Q: The target is a cupin from Chloroflexota: MPLDISSVPRPEWTPLAQEGCVNVKGKILLIQDNLTIALLRFEPGGMIPERSADYPTDVVCLEGGGFTGVGNEEGELSPGYKALWPADELHRLWTEDESMVALMIEHYTPGG

The starting binder is a nanobody, numbered sequentially along its chain: EVQLVESGGGLVQAGGSLRLFCAASGFKFSDAAMAWLRQAPGKRREWVADITSGGSTNYADSVKDRFTISRDNAKNTVSLQMNSLKPEDTAIYFCARGKSSLFDDGGEDPLFYRYWGQGTQVTVSS

The predicted pose of the binder on its target:
């Protein structure tokens, strides 16, 4: 199989357009039938406000640091650690004094 | 239980018009990007148009200025007005919703879309 080097789907950092997102940009690295892999870059005071999705998501902190919550629980997210956002659960992700780079992996199940 | 149901397809002579509708349910429609794609016989599914949650629209070059995508968030519908139809527009037309709730920009790659309707046939005779 020959080596295949190709561009990523969304190579530019783009502000998240969803309502209430502030000081956070993303780019999509990989899209497949069952998953999307993206990077998020938060400035200090960045926010993805409380929301849910019909699919689970892993959020892995790569650099800097921030906080995440699911339902009524919250915690610090530091480099080398990850959090799981279960499908249909309210979740949030934000920074305070630090910036953060996080890897986001959205998992889609076939037929629901 | 995401459901997308297309309607409005049919047989039309070249130069004519059709309006397609897509009824959506099982998700928060106002937050989602929506698209129309089509599949001609023997060809891969191709992107036709998309509309973001905020109402911004994008079109394939082959349909620009002839097709118009729109959405009605009160009725949970997305529509495709097709004018000046050509035989090469003959295809099954599919309504689609994007995969990610956070990355709601549409895209030309069908892999950006996960939820699909069953499609509606549009046939344009010469």
């Amino acid at each position: 199989m020959p080596l295949d080097i190709s561009s990523v789907p969304r190579p530019e950092w783009t502000p998240l357009a969803q309502e209430g997102c502030v000081n956070v940009k993303g780019k999509i690295l990989l899209i497949q039938d069952n998953l999307t892999i993206a990077l998020l870059r938060f400035e200090p005071g960045g926010m993805i406000p409380e929301r849910s999705a019909d699919y689970p998501t892993d959020v892995v902190c790569l650099e800097g640091g921030g906080f995440t919550g699911v339902g009524n629980e919250e915690g610090e997210l530091s480099p080398g650690y990850k959090a799981l956002w279960p499908a249909d659960e309210l979740h949030r992700l934000w920074t305070e004094d630090e910036s953060m780079v996080a890897l986001m992996i959205e998992h889609y199940t076939p037929g629901g | 239980e995401v459901q997308l149901v297309e309607s409005g397809g049919g047989l039309v002579q070249a130069g004519g018009s059709l309006r397609l509708f897509c009824a959506a349910s099982g998700f928060k429609f106002s937050d989602a990007a929506m698209a129309w794609l089509r599949q001609a016989p023997g060809k891969r599914r191709e992107w036709v148009a998309d509309i973001t949650s905020g109402g911004s629209t994008n079109y394939a070059d082959s349909v620009k200025d002839r097709f118009t995508i729109s959405r009605d968030n009160a009725k949970n519908t997305v529509s495709l007005q097709m004018n000046s139809l050509k035989p090469e527009d003959t295809a099954i037309y599919f309504c689609a919703r994007g995969k990610s709730s956070l990355f709601d920009d549409g895209g030309e790659d069908p892999l950006f879309y996960r939820y699909w309707g069953q499609g509606t046939q549009v046939t344009v005779s010469s």

How does it sit?

A: All structures and binding effects here are computed predictions, not measurements. The binder docks through its CDR3 loop. Its L102 rests against target I48, R51 and M104, and its F103 against target L16, G26, I28, A38 and L40. Binder R97 and D105 form salt bridges with target D54 and R10 respectively, while binder K99, S100 and S101 supply hydrogen bonds. This design is the first baseline.

Q: Do S100→R and Y115→L reduce the binder's hold?

A: Yes, the predicted hold is greatly reduced. In the baseline, S100 hydrogen-bonds to target E106, and Y115 to target D54. The mutant cannot be placed reliably, so its contacts offer no explanation.

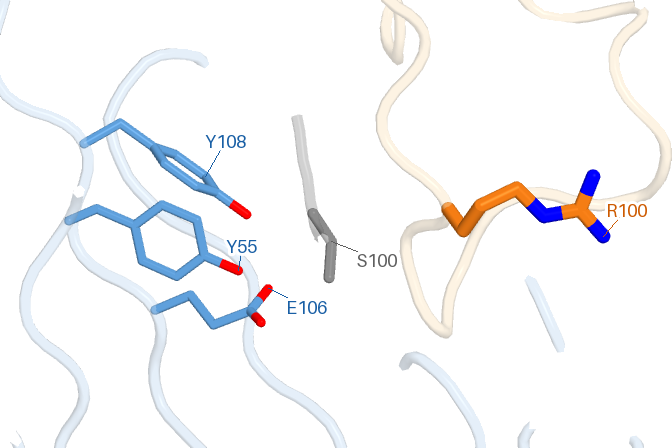
S100→R overlaid on the baseline pose, with the old side chain gray, the new one orange, and target Y55, E106 and Y108 blue. Each close-up shows one of several predicted models, with close polar atoms joined by dashes; the discussion ignores those that don't recur across predictions.

Q: Does L111→I strengthen binding?

A: Yes, predicted binding strengthens, and this becomes the baseline. Leucine only grazes target I31 and D33, whereas isoleucine settles against target I31 and Q32, so branching nearer the backbone may fit better. Binder K99 also gains a salt bridge with target D33, while binder Y115 loses its bond to target D54.

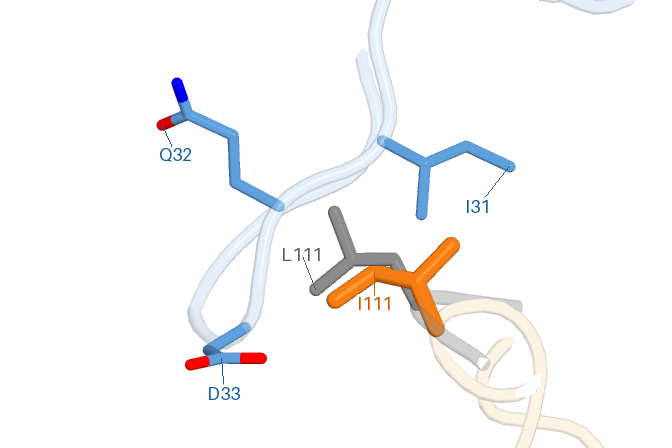
L111→I beside target I31, Q32 and D33.

Q: What's the binding outcome of F103→Y with I111→R?

A: A predicted reduction. Tyrosine keeps target L16 and I28 but loses G26, A38 and L40, and arginine only brushes target I31. Both mutations put polar groups against largely nonpolar surfaces, so either could be responsible.

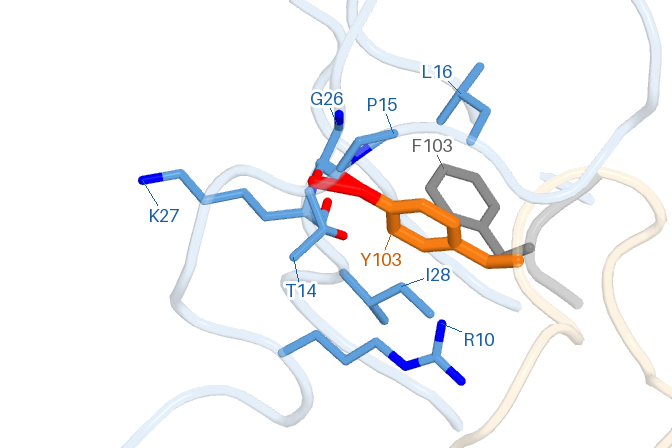
F103→Y near target L16, G26 and I28.

Q: Do S101→K and R114→S loosen the hold?

A: No, the modelled hold is about the same, and the baseline stays. Lysine gives up serine's hydrogen bonds to target R51 and Y55, while binder position 114 loses only glancing contacts. The contacts don't explain why losing those bonds costs so little.

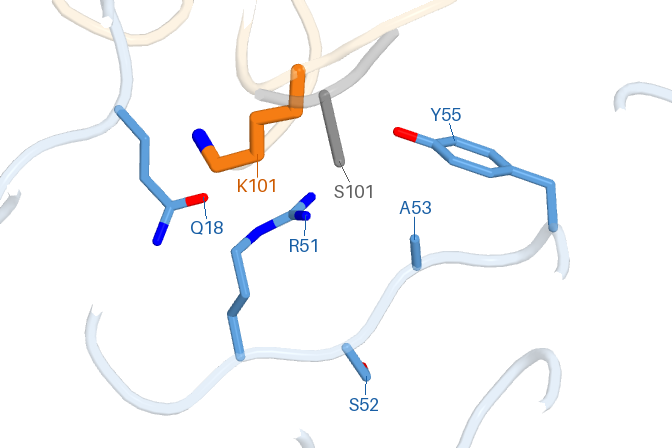
S101→K near target Q18, R51 and Y55.

Q: Do S100→M and G106→F strengthen binding?

A: No, predicted binding gets weaker. Methionine lacks the hydroxyl that bonds to target E106, and its backbone bonds to target R51 and Y55 instead. Phenylalanine loses glycine's backbone bond to target R10. Binder S101 and L102 now bond to target E106, suggesting a rearranged loop.

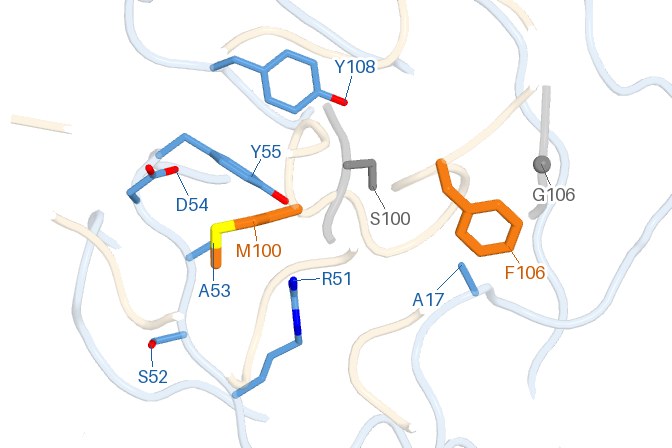
S100→M and G106→F, with target R51, Y55 and Y108.

Q: What does K99→W do to binding?

A: It brings a large predicted reduction. Lysine bonds to the backbone of target Q32, pairs with target D33 and lies against target Y108. The mutant has no dependable pose, but a bulky, neutral ring plausibly cannot replace that flexible, charged chain.

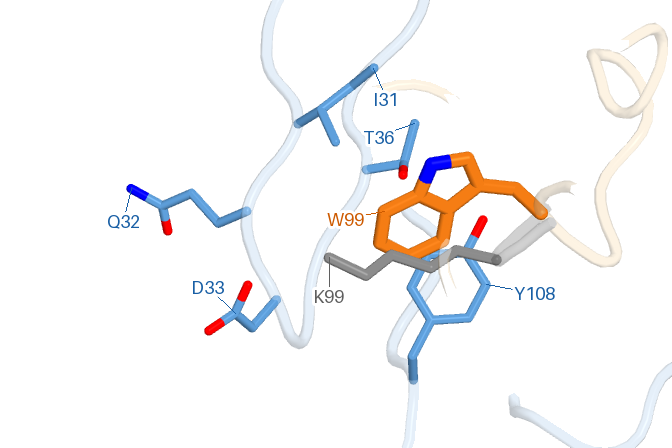
K99→W near target Q32, D33 and Y108.

Q: Do G107→S and F112→I weaken the hold?

A: Yes, the computed hold is much weaker. Baseline G107 skims target R10, and F112 leans on target I31. The mutant's placement is uncertain, so lost glycine flexibility and lost aromatic packing are only possible causes.

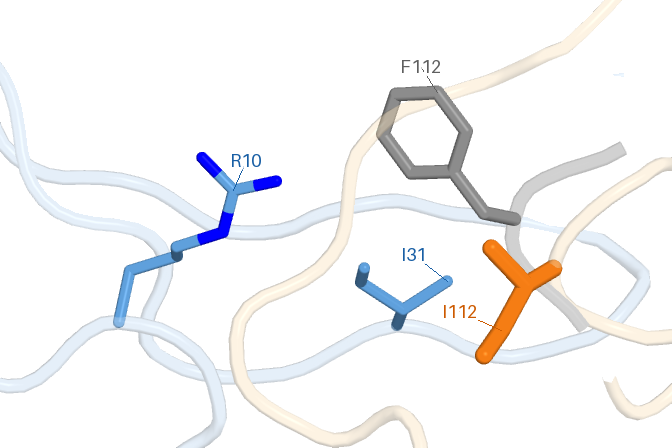
F112→I overlaid on the baseline pose, near target R10 and I31.

Q: Does A32→Y strengthen binding?

A: Yes, it is predicted to, and the baseline adopts it. Alanine at this CDR1 position makes no lasting contact, while the longer tyrosine reaches target D54 with a hydrogen bond. Binder R114 also gains a salt bridge to that aspartate, although binder K99 loses its bridge to target D33.

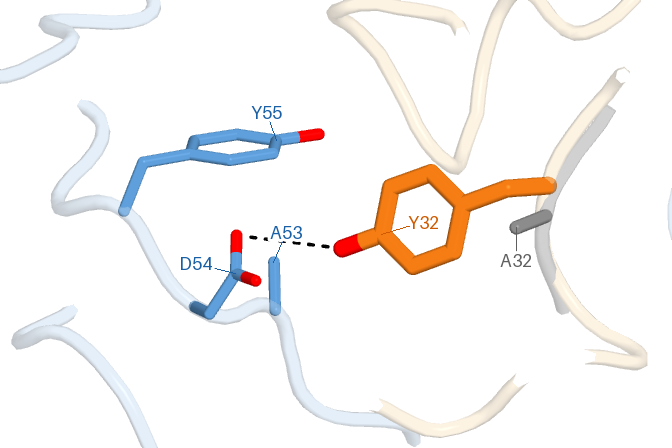
A32→Y beside target A53, D54 and Y55.

Q: What's the outcome of Y32→Q with R97→N?

A: A reduction in predicted binding. The tyrosine's hydrogen bond and the arginine's salt bridge, both to target D54, disappear. Neither replacement engages the target steadily, probably because these shorter, neutral side chains fall short of the aspartate.

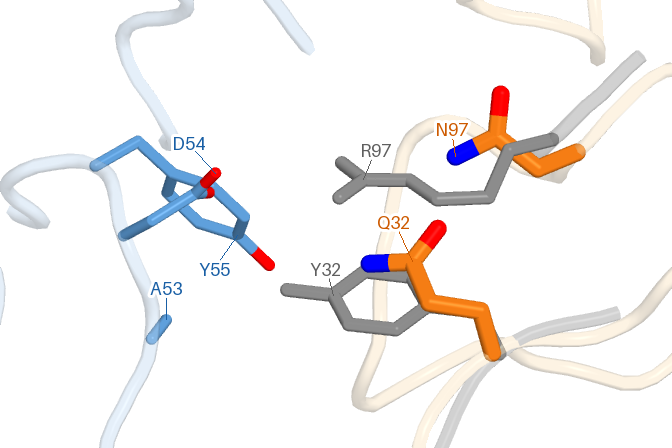
Y32→Q and R97→N near target A53, D54 and Y55.

Q: Do D105→E and F112→W reduce the hold?

A: No, the predicted hold becomes firmer, and both join the baseline. Glutamate preserves the salt bridge to target R10. Tryptophan keeps phenylalanine's contacts with target R10 and I31 and adds P9 and I28, though binder K99 loses its bond to target Q32. The broader ring may explain the gain, but neither mutation is tested alone.

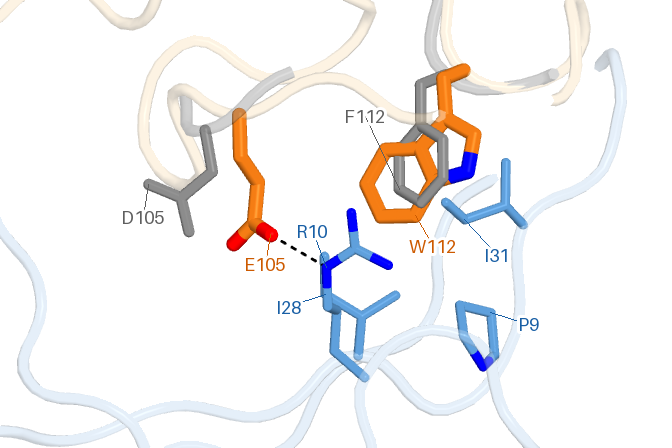
F112→W and D105→E with target P9, R10, I28 and I31.

Q: Do F27→A and D31→Y strengthen binding?

A: Yes, modelled binding strengthens, making this the baseline. Alanine drops a faint contact with target D54. Tyrosine keeps the backbone bond to target Q18 and replaces a salt bridge to target R51 with packing, as aromatic rings often do against arginine. Binder Y32, K99 and S101 gain bonds to the target's backbone, so the benefit may be distributed.

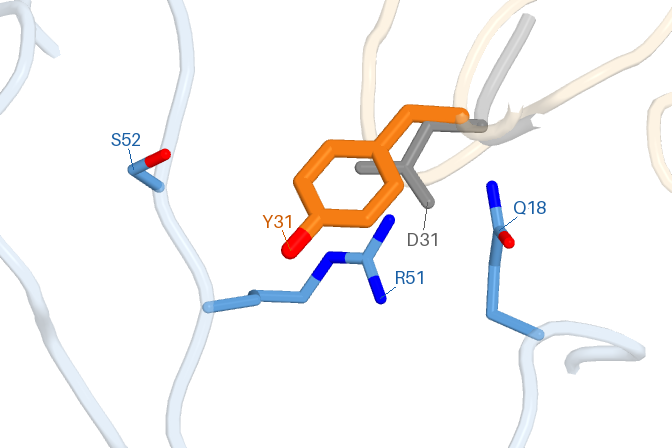
D31→Y beside target Q18, R51 and S52.

Q: What's the binding outcome of L102→E?

A: A predicted reduction. Leucine nestles among target L16, I48 and M104. Glutamate keeps M104, meets target W85 and bonds to target H91, but loses L16 and I48. Binder Y31 and S101 also lose backbone bonds to target Q18. The new bond probably cannot repay burying a charge and losing that packing.

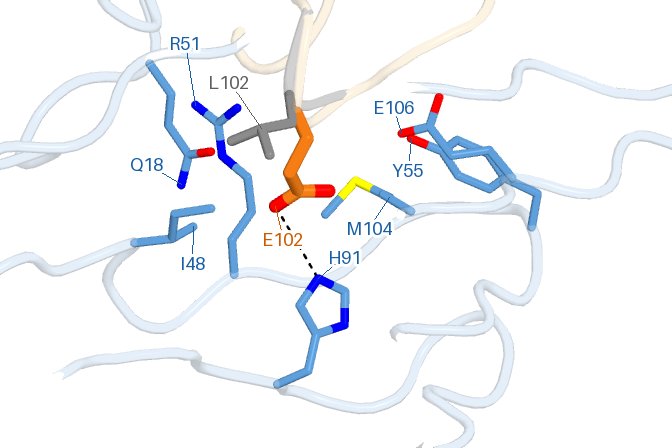
L102→E among target I48, H91 and M104.

Q: Do S100→H and R114→F loosen the hold?

A: Yes, the expected hold falls sharply. Histidine still bonds to target E106 and adds contacts with target I28, I31, T36 and Y108. Phenylalanine lies along target Y108, T109 and P110 but forfeits arginine's salt bridge and hydrogen bond to target D54. That loss, or crowding at binder position 100, may outweigh the added contacts.

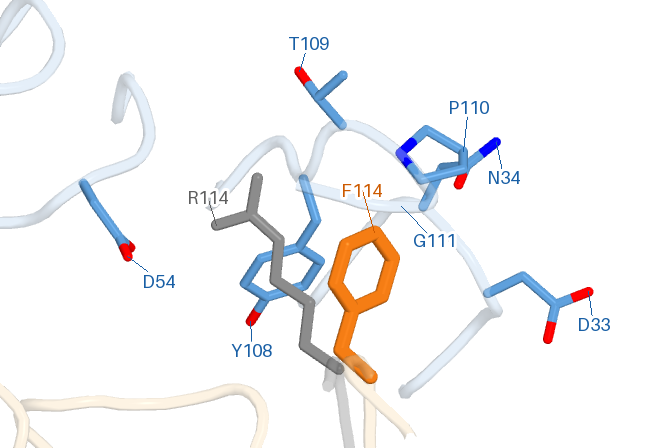
R114→F near target D54, Y108, T109 and P110.

Q: Do L102→D and R114→L strengthen binding?

A: No, predicted binding gets far weaker. Aspartate loses target L16 and I48 and sits near the similarly negative target E106, where repulsion is likely. The new leucine keeps target Y108 but cannot pair with target D54. Both mutations may contribute.

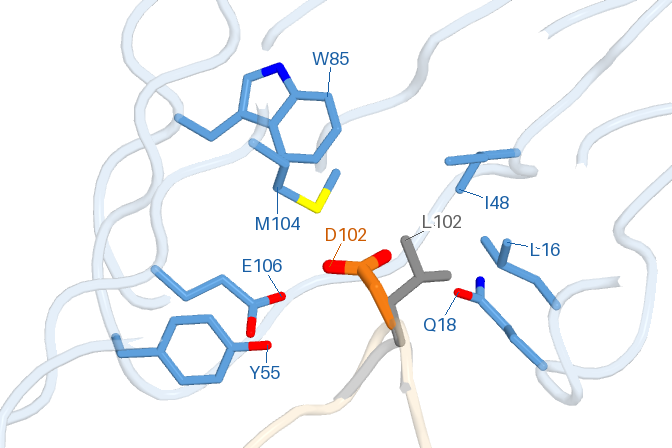
L102→D among target L16, I48, M104 and E106.

Q: What's the outcome of Y32→A?

A: A large reduction in computed binding. Restoring alanine removes hydrogen bonds to the side chain and backbone of target D54, and binder R97 loses its salt bridge there too. This suggests that the tyrosine also steadies neighbouring contacts.

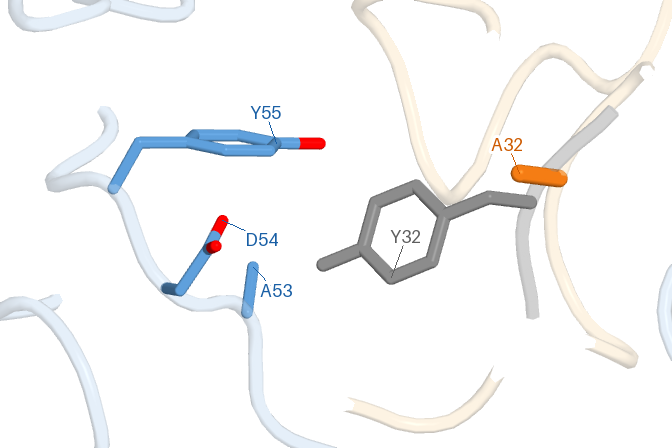
Y32→A beside target A53, D54 and Y55.

Q: Do L102→T and F103→Y reduce the hold?

A: Yes, the predicted hold is reduced. Threonine keeps target M104 but loses L16 and I48. Tyrosine retains most of phenylalanine's packing and bonds to the backbone of target K27, yet loses target L40. As with the other mutants at these positions, added polarity seems a poor trade for hydrophobic fit.

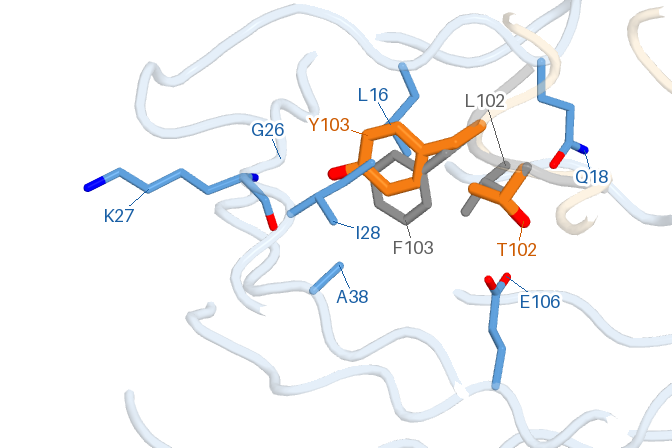
F103→Y and L102→T with target L16, K27, I28 and A38.

Q: Do Y31→D and I111→K strengthen binding?

A: No, modelled binding weakens. Aspartate keeps the backbone bond to target Q18, but loses the packing against target R51 without regaining a salt bridge. Lysine merely skirts target I31, Q32 and D33, where isoleucine sits snugly. Either loss could matter.

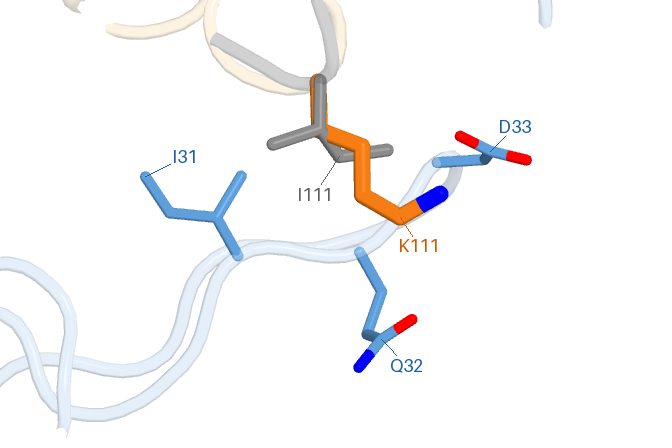
I111→K beside target I31, Q32 and D33.

Q: What's the binding outcome of S101→H?

A: A predicted reduction. Histidine keeps most of serine's contacts, exchanging a bond to the backbone of target S52 for one to target H91. However, binder Y32 and R97 both lose their bonds to target D54, while binder Y115 gains one. The larger side chain may shift how the binder sits.

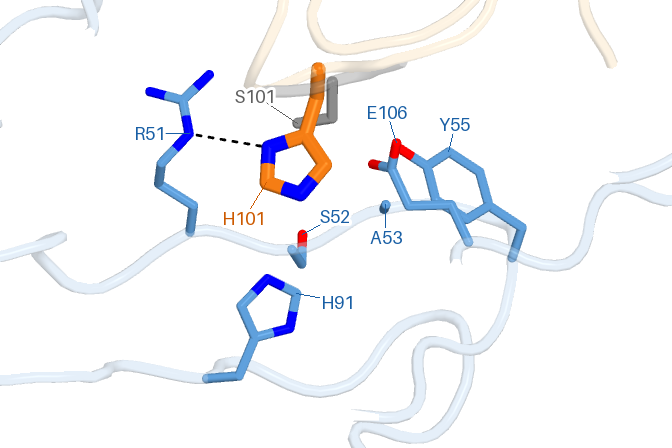
S101→H among target R51, S52, Y55 and H91.

Q: Which design is best overall?

A: The one carrying F27→A, D31→Y, A32→Y, D105→E, L111→I and F112→W. It is predicted to bind far better than the start, with a confidently modelled interface.

Its sequence is: EVQLVESGGGLVQAGGSLRLFCAASGAKFSYYAMAWLRQAPGKRREWVADITSGGSTNYADSVKDRFTISRDNAKNTVSLQMNSLKPEDTAIYFCARGKSSLFDEGGEDPIWYRYWGQGTQVTVSS

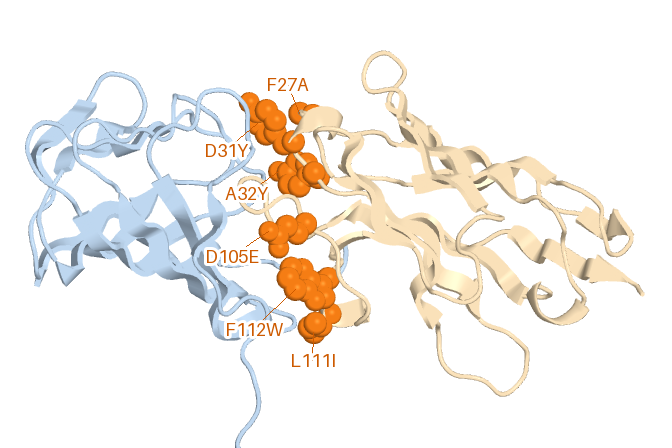
The final complex, with the target pale blue, the binder pale orange and side chains that differ from the start as orange spheres.

Q: What does this target want from a binder?

A: The predictions favor a hydrophobic centre, with binder L102 against target L16, I48 and M104, and binder F103 against the patch around target I28 and A38. Beside it, they favor branched I111 and broad, aromatic W112 on the binder, covering target I31.

Around that centre, they favor engaging target D54 through binder Y32, R97 and R114, with the clearest evidence for the tyrosine. Target R10 pairs with an acidic binder residue at 105 and the backbone of binder G106, while target R51 accommodates the ring of binder Y31. The favored binder also keeps lysine at 99 and small serines at 100 and 101, although lysine at 101 is tolerated in one paired mutant.

On the binder, the predictions argue against a negative charge at 102, tryptophan at 99, histidine at 101 and alanine at 32. Less directly, paired mutants disfavor threonine at 102, tyrosine at 103, bulk at 100 and positive charge at 111. A new hydrogen bond is not expected to help when it costs the central packing or the grip on target D54.